# Reading a minibinder interface on a SnoaL-like protein

The target was a SnoaL-like domain-containing protein from Hymenobacteraceae, possibly a single domain of it. Its site combined a helical surface with neighbouring loops and strands, offering aromatic and aliphatic side chains bordered by charged ones.

Target sequence: METLQISTDTILDHHLKAFRNNDLAELMKDYSAESEVWTPDGAVVGLEAIAAFYTYIFSLLPKEQFNLDIKQRIVKEHKAYLVWSTESPFINIPVGTDSFQISGDKIIWQSLAAHIIPK

The starting design was a helical minibinder of 92 residues: GSSSREIRALRREAFRFIIAMFRVLVRVINAAAAGRSEELRRIFAENGLSEGRFASARRSLRRLHRLEEDPRLREHYRSLADQFRSILDLLQ

Here is the predicted structure of the unmutated complex.
């Protein structure tokens, strides 16, 4: 119980830090072979697919050239929810959302959607 | 100046295409991982992601690489252009 509560916030903090730094290797430490990320275009399953997915996201969000503004953060037990926005030289995302389910120290399930506006 | 206008136009061309790819990204990743080349070609064709559009986006990224003064953005464009070349080779 105590470990699960602390682990969820800790995993989320690590995840956001890795994302803000455009650090794929560090970001991928939050996933396992069983992890799934569900998107409007379908499910991204397992480490190789999730790494490819984030590699493509980072094509729009170059290192040190984008911000991440967290507008809402809800953490309860092993679940988390984020509302965020980001801007880079190439795009504006006025709203994005993620939902997470944590098991141990890994994200085992995540939902992700974002409204991408080209510049 | 005119160089700034050219950079903005090149960014628009390349990144509007990159964003269009995003709409089918998960299906592309899954088809590529499974080695389903015919499905990959079909996804591209059905969504207007032709070989010609990939080639045009790559040319824009290479031009951006030559024009960009910020070394981080310059490297970013070079890396993207290399990735697009790999996709074009796959479509052959």
């Amino acid at each position: 119980m105590e470990t699960l509560q602390i682990s969820t916030d800790t995993i989320l903090d690590h995840h956001l830090k890795a994302f803000r730094n455009n650090d794929l290797a560090e970001l991928m430490k939050d996933y396992s072979a069983e992890s799934e990320v569900w998107t409007p275009d379908g499910a991204v399953v397992g480490l190789e697919a999730i790494a490819a997915f984030y590699t493509y996201i980072f094509s729009l969000l170059p290192k040190e050239q984008f911000n991440l503004d967290i507008k809402q953060r809800i953490v309860k037990e092993h679940k988390a929810y984020l509302v965020w926005s980001t801007e880079s030289p190439f795009i504006n995302i006025p709203v994005g959302t993620d939902s997470f389910q944590i098991s141990g120290d890994k994200i085992i399930w995540q939902s992700l959607a974002a409204h991408i506006i080209p510049k | 100046g005119s160089s700034s206008r050219e950079i903005r136009a090149l960014r628009r061309e390349a990144f509007r295409f990159i964003i269009a790819m995003f709409r089918v990204l998960v299906r592309v990743i899954n088809a590529a991982a499974a080695g389903r080349s015919e499905e990959l070609r079909r996804i591209f064709a059905e969504n207007g992601l032709s070989e010609g559009r990939f080639a045009s986006a790559r040319r824009s990224l290479r031009r951006l690489h030559r024009l960009e003064e910020d070394p981080r953005l310059r490297e970013h464009y070079r890396s993207l252009a290399d990735q697009f070349r790999s996709i074009l080779d796959l479509l052959q």

All structures and all gains or losses in binding were computed, and none was checked by experiment. Each mutant was compared with the parent sequence, meaning the best design up to that point.

## Helices 1 and 5 around target F90

The first mutant, R12E+F15M+R23L, lowered predicted affinity. Binder F15 had rested on target L60 and F90, whereas methionine reached only F90, and binder R72 lost its packing on target E64. Positions 12 and 23 only grazed the target before and after. Losing the aromatic ring may have mattered, but it was not tested separately.

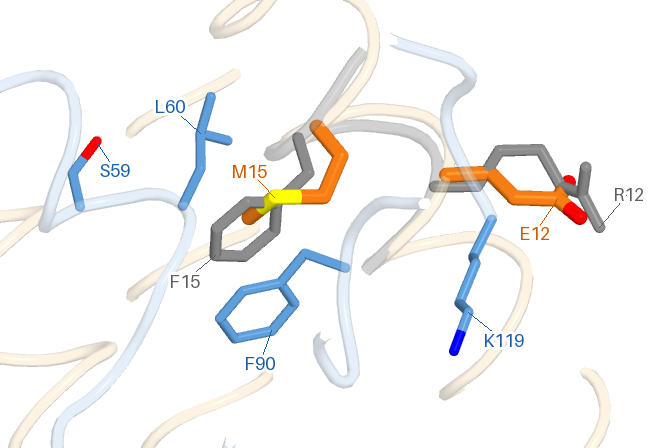
F15M and R12E near target L60, F90 and K119, with old side chains in gray, new ones in orange and target residues in blue. Each close-up shows one of several predicted models, with close polar atoms joined by dashes; the text follows the consensus of the predictions, so the two can differ.

L73F, in helix 5, was expected to hurt. Leucine had lain against target P62 and Q65; phenylalanine kept Q65 but traded P62 for P89 and F90. The hydrogen bond from binder D70 to target Q65 disappeared, as did packing by binder I19 and R72, suggesting that the ring unsettled the fit.

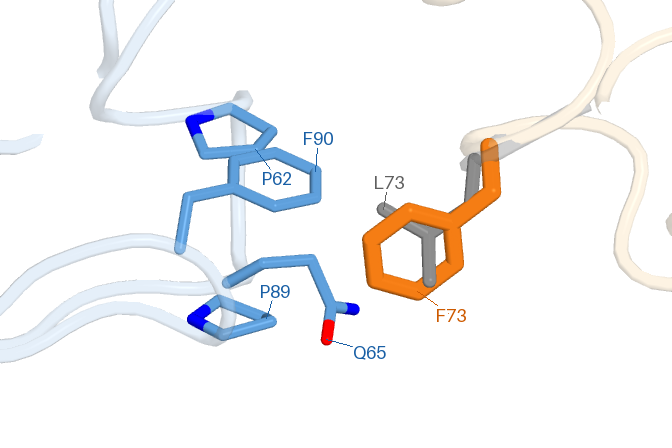
L73F beside target P62, Q65, P89 and F90.

With L73W, the modelled interaction got weaker. Tryptophan made no lasting target contact, binder D70 again lost its hydrogen bond, and binder Y77 left target F90. This spot seemed poorly suited to large aromatics.

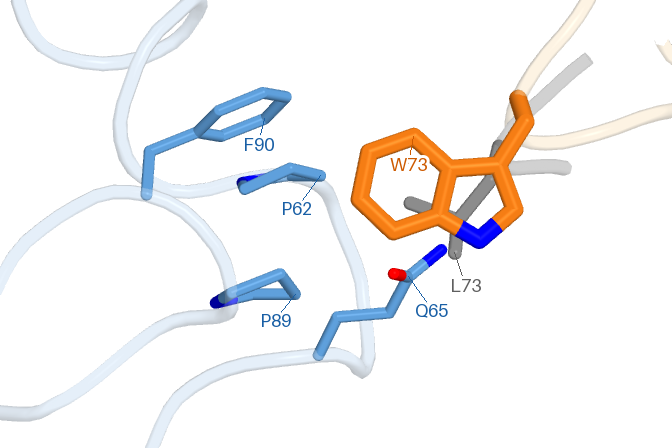
L73W with target P62, Q65, P89 and F90.

Predicted affinity fell sharply for F15L+R23E+Y77F. Binder L15 touched target F90 and P118 instead of F90 and L60, while F77 still met F90 and E23 remained peripheral. Binder I19 came away from target L60, I91 and I116, a loss of hydrophobic packing that plausibly contributed.

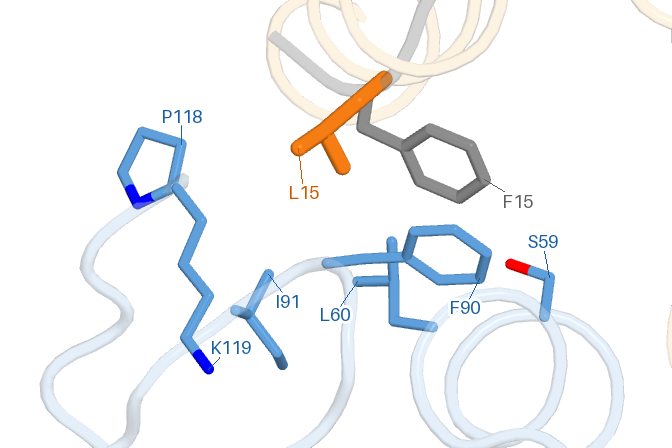
F15L among target L60, F90, I91 and P118.

F15L+I29A+Y77W was predicted to be very damaging. Binder L15 and W77 both met target F90, but L15 missed L60, and the small A29 in helix 2 kept target A52 and F53 while losing A49. Binder I19 again left target I91 and I116. New contacts from binder V28 and A33 apparently did not compensate.

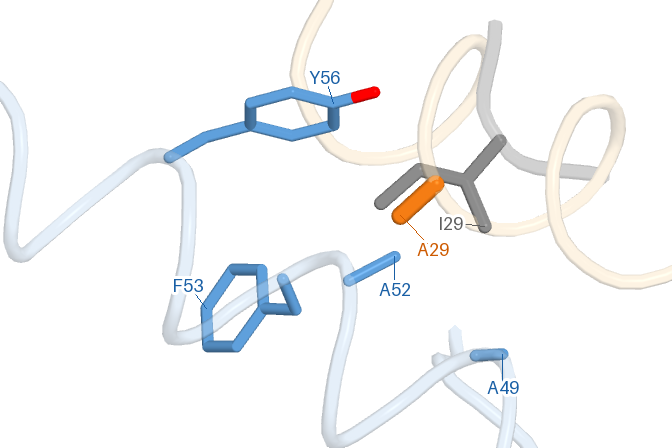
I29A facing target A49, A52, F53 and Y56.

## The surface around target Y56

M21I raised predicted affinity, and this mutant became the parent sequence. Both side chains leaned on target Y56, so the contacts alone did not explain the gain. The stiffer, branched isoleucine may have fitted the ring with less loss of freedom.

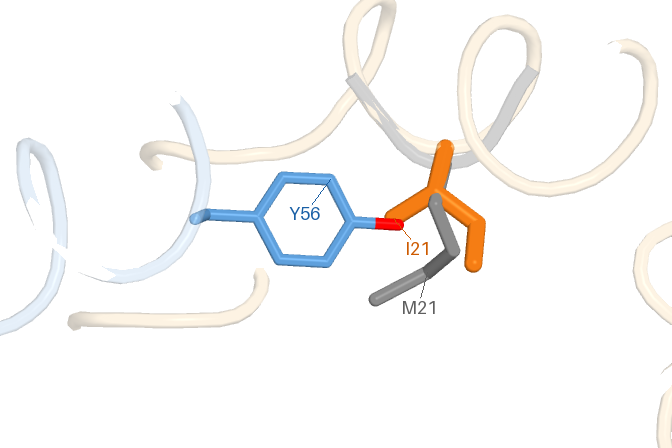
M21I against target Y56.

R11L+V24Y+V26K was expected to hurt greatly, and no reliable bound arrangement emerged. In the parent sequence, binder R11 had touched target F90, V24 had brushed D41, and V26 had sat against T39, D41, G42 and V44. Lysine at that close-packed position or a bulky tyrosine nearby could have interfered, but neither could be singled out.

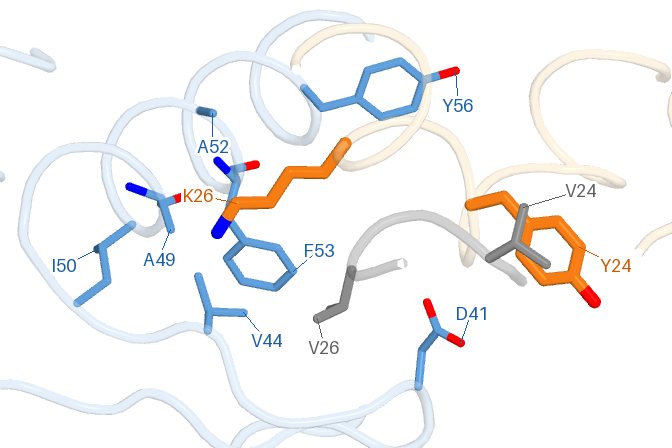
V26K and V24Y laid onto the parent sequence's pose, near target D41, V44, F53 and Y56.

I18L left predicted affinity essentially unchanged and was not kept. Like isoleucine, leucine contacted target Y56 and L60, and its backbone hydrogen-bonded to Y56. Either aliphatic shape seemed to serve, although binder L73 lost touch with target P62.

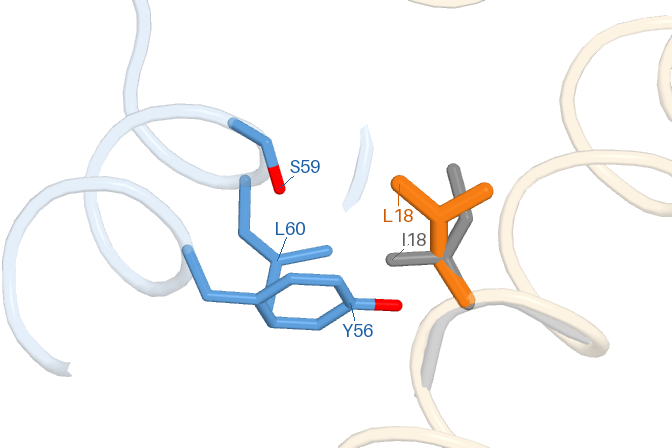
I18L next to target Y56, S59 and L60.

The modelled interaction weakened with I21L+F22I+L73M. Binder L21 no longer held target Y56. In the adjoining loop, F22 had spanned target Y56, I57, L60 and I116, but isoleucine reached only L60. Binder I18 also lost Y56, including the hydrogen bond. This retreat from the tyrosine may have outweighed new contacts of binder M73 with target F90 and binder I87 with Y56.

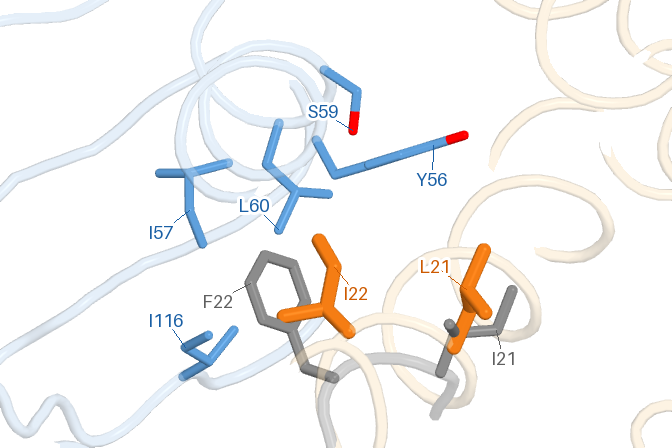
F22I and I21L around target Y56, I57, L60 and I116.

## The patch at target S59 and L60

H76Y was predicted to be damaging. Tyrosine reproduced the histidine's hydrogen bond to the backbone of target S59 and its packing on S59, P62 and F90. However, binder D70 lost its bond to target Q65, so the larger ring may have nudged the neighbouring loop.

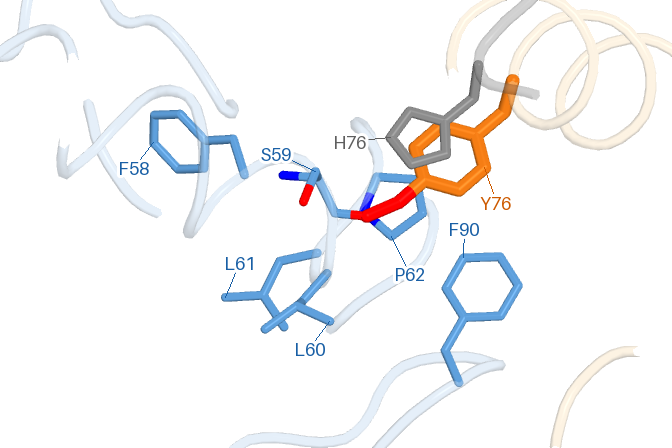
H76Y near target S59, P62 and F90.

For F15H+I21F+L25M, predicted affinity dropped steeply. Binder H15 gained a hydrogen bond to the target S59 backbone but left L60, and F21 stayed on target Y56. Binder M25 kept Y56 but gave up F53. Backbone bonds from binder positions 25 to 27 to target D41 vanished, and binder I19 lost target I116. The new polar contact was apparently a poor exchange.

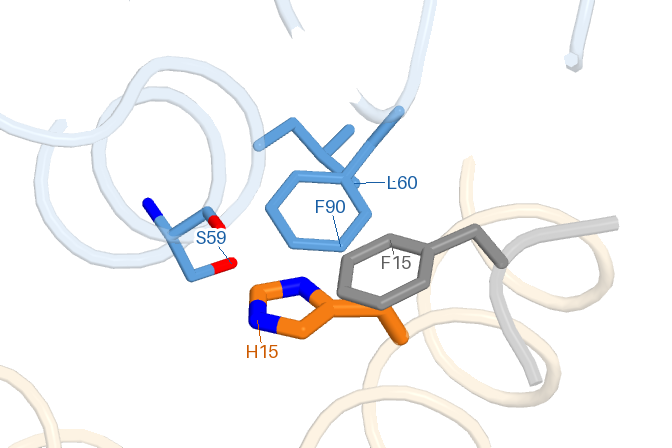
F15H with target S59, L60 and F90.

F22I+R23K+L73V was predicted to be tolerated, without displacing the parent sequence. Binder I22 touched only target L60, K23 hardly met D41, and V73 made no stable contact. Binder I18 also lost its hydrogen bond to target Y56. Gains, including a salt bridge from binder D70 to target K63, may have offset these losses. The broad contacts of F22 thus appeared dispensable.

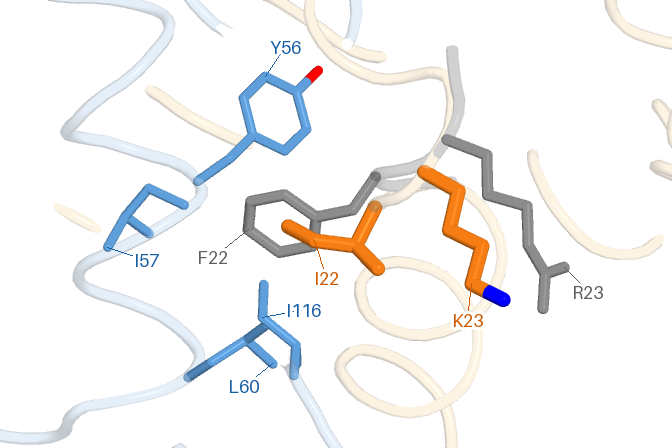
F22I and R23K, with target Y56, I57, L60 and I116.

The modelled interaction got much weaker with F15Q+F22W+I29R. Binder Q15 hydrogen-bonded to the backbone of target P89 and F90 but left L60. Binder W22 retained only target Y56 and I116, and R29 only A52. Binder I19 lost target I91, I116 and P118, so polar bonds again seemed unable to replace nonpolar packing.

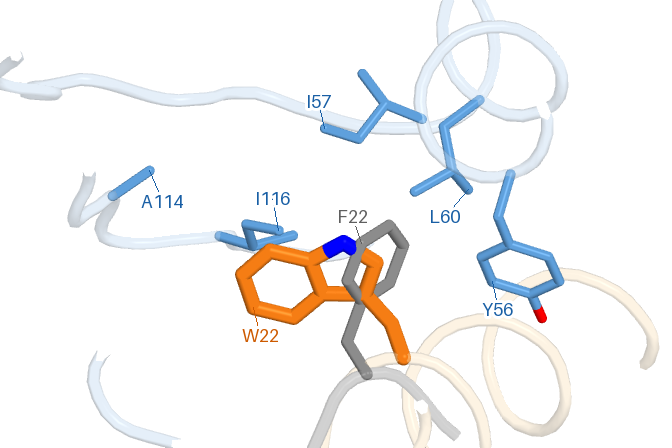
F22W among target Y56, I57, L60 and I116.

## The edges at target F90 and D41

R11Q+R23G+V24A brought a large fall in predicted affinity. Binder Q11 only skimmed target F90, G23 stayed marginal to D41, and A24 lost even that faint contact. The binder shifted, separating its F15 from target L60 and its I18 from Y56. Glycine and alanine may have changed the shape or flexibility of the loop between helices 1 and 2.

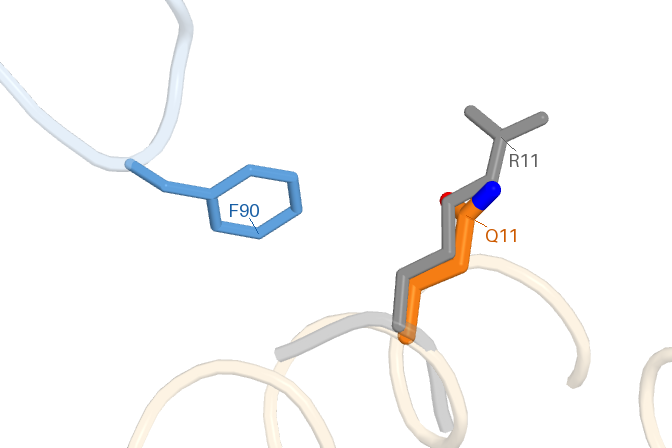
R11Q near target F90, with the old binder laid onto the new pose.

R11Q alone made no appreciable difference to predicted affinity and was not retained. Glutamine lay on target F90 as arginine had, though binder F15 lost target L60. This pointed to the loop changes, alone or combined with R11Q, as the cause of the previous fall.

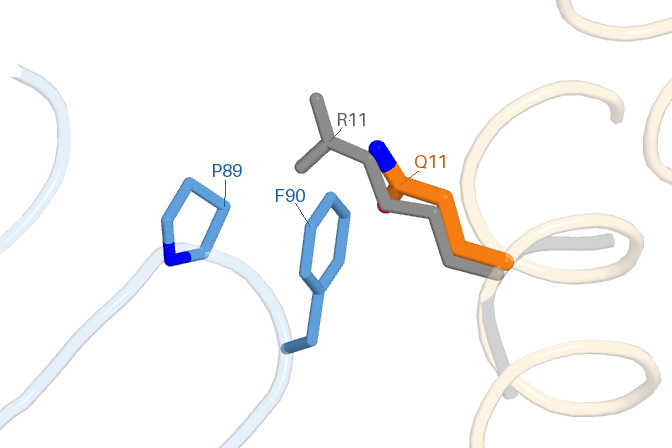
R11Q beside target P89 and F90.

R27Q was also predicted to be tolerated, and the parent sequence stood. Arginine had bonded to target D41 through its backbone, and glutamine still hydrogen-bonded to that residue, while binder F15 slipped off target L60. A positive charge seemed unnecessary at position 27.

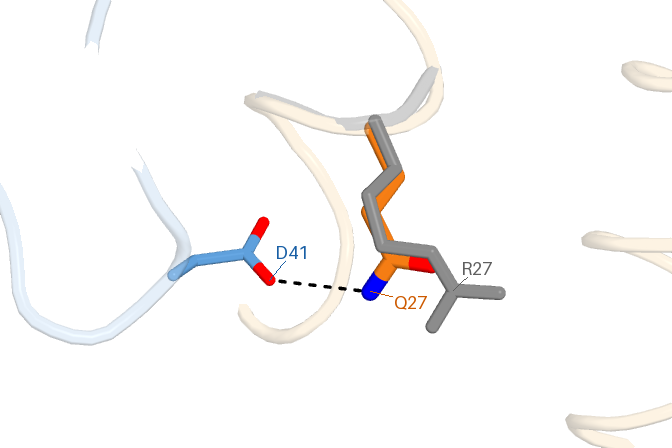
R27Q next to target D41.

F22R+L25V+S79R was predicted to be advantageous and became the parent sequence. Binder R22 gave up target I57, L60 and I116, kept Y56, and formed a salt bridge with D41. The smaller V25 kept target Y56 but lost F53 and its backbone bond to D41. Binder V26 now met target A49 and A52, and I29 reached Y56, although I21 left it. Position 79 had no steady contact either way. The salt bridge and repacking were plausible causes, but no change was isolated.

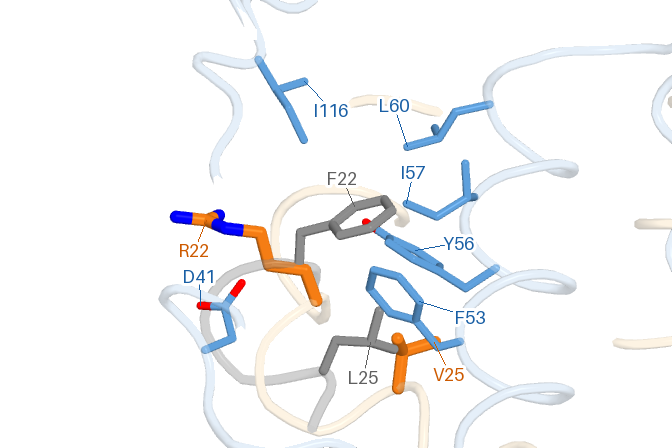
F22R and L25V around target D41, F53, Y56 and L60.

## The interface as a whole

The best design carried M21I+F22R+L25V+S79R. Its modelled interface was confident, and its predicted affinity was far above that of the starting design.

Final sequence: GSSSREIRALRREAFRFIIAIRRVVVRVINAAAAGRSEELRRIFAENGLSEGRFASARRSLRRLHRLEEDPRLREHYRRLADQFRSILDLLQ

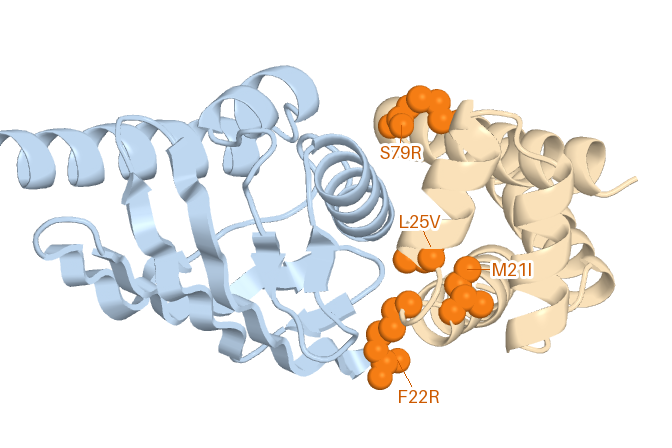
The final complex, with the target in pale blue, the binder in pale orange and side chains that differ from the start as orange spheres.

The predictions favored a hydrophobic centre: binder I19 against target L60, I91, I116 and P118, isoleucine or leucine at binder position 18 against target Y56 and L60, and compact aliphatic residues at 25, 26 and 29 along the target helix. Isoleucine was preferred to methionine at binder position 21, although its contact did not survive into the final model. Phenylalanine at 15 remained the best-supported partner for target F90, with the caveat that it was only replaced alongside other changes.

Around that centre, the predictions favored binder R22 paired with target D41, in the company of V25 and R79, and retained the contacts of binder D70, R72 and H76 with target Q65, E64 and S59, respectively. Binder positions 11 and 27 accepted glutamine. The computed results argued against large aromatics at 73, tyrosine at 76, trimming loop residues 23 and 24 together, and combinations that pulled binder I19 off its hydrophobic patch.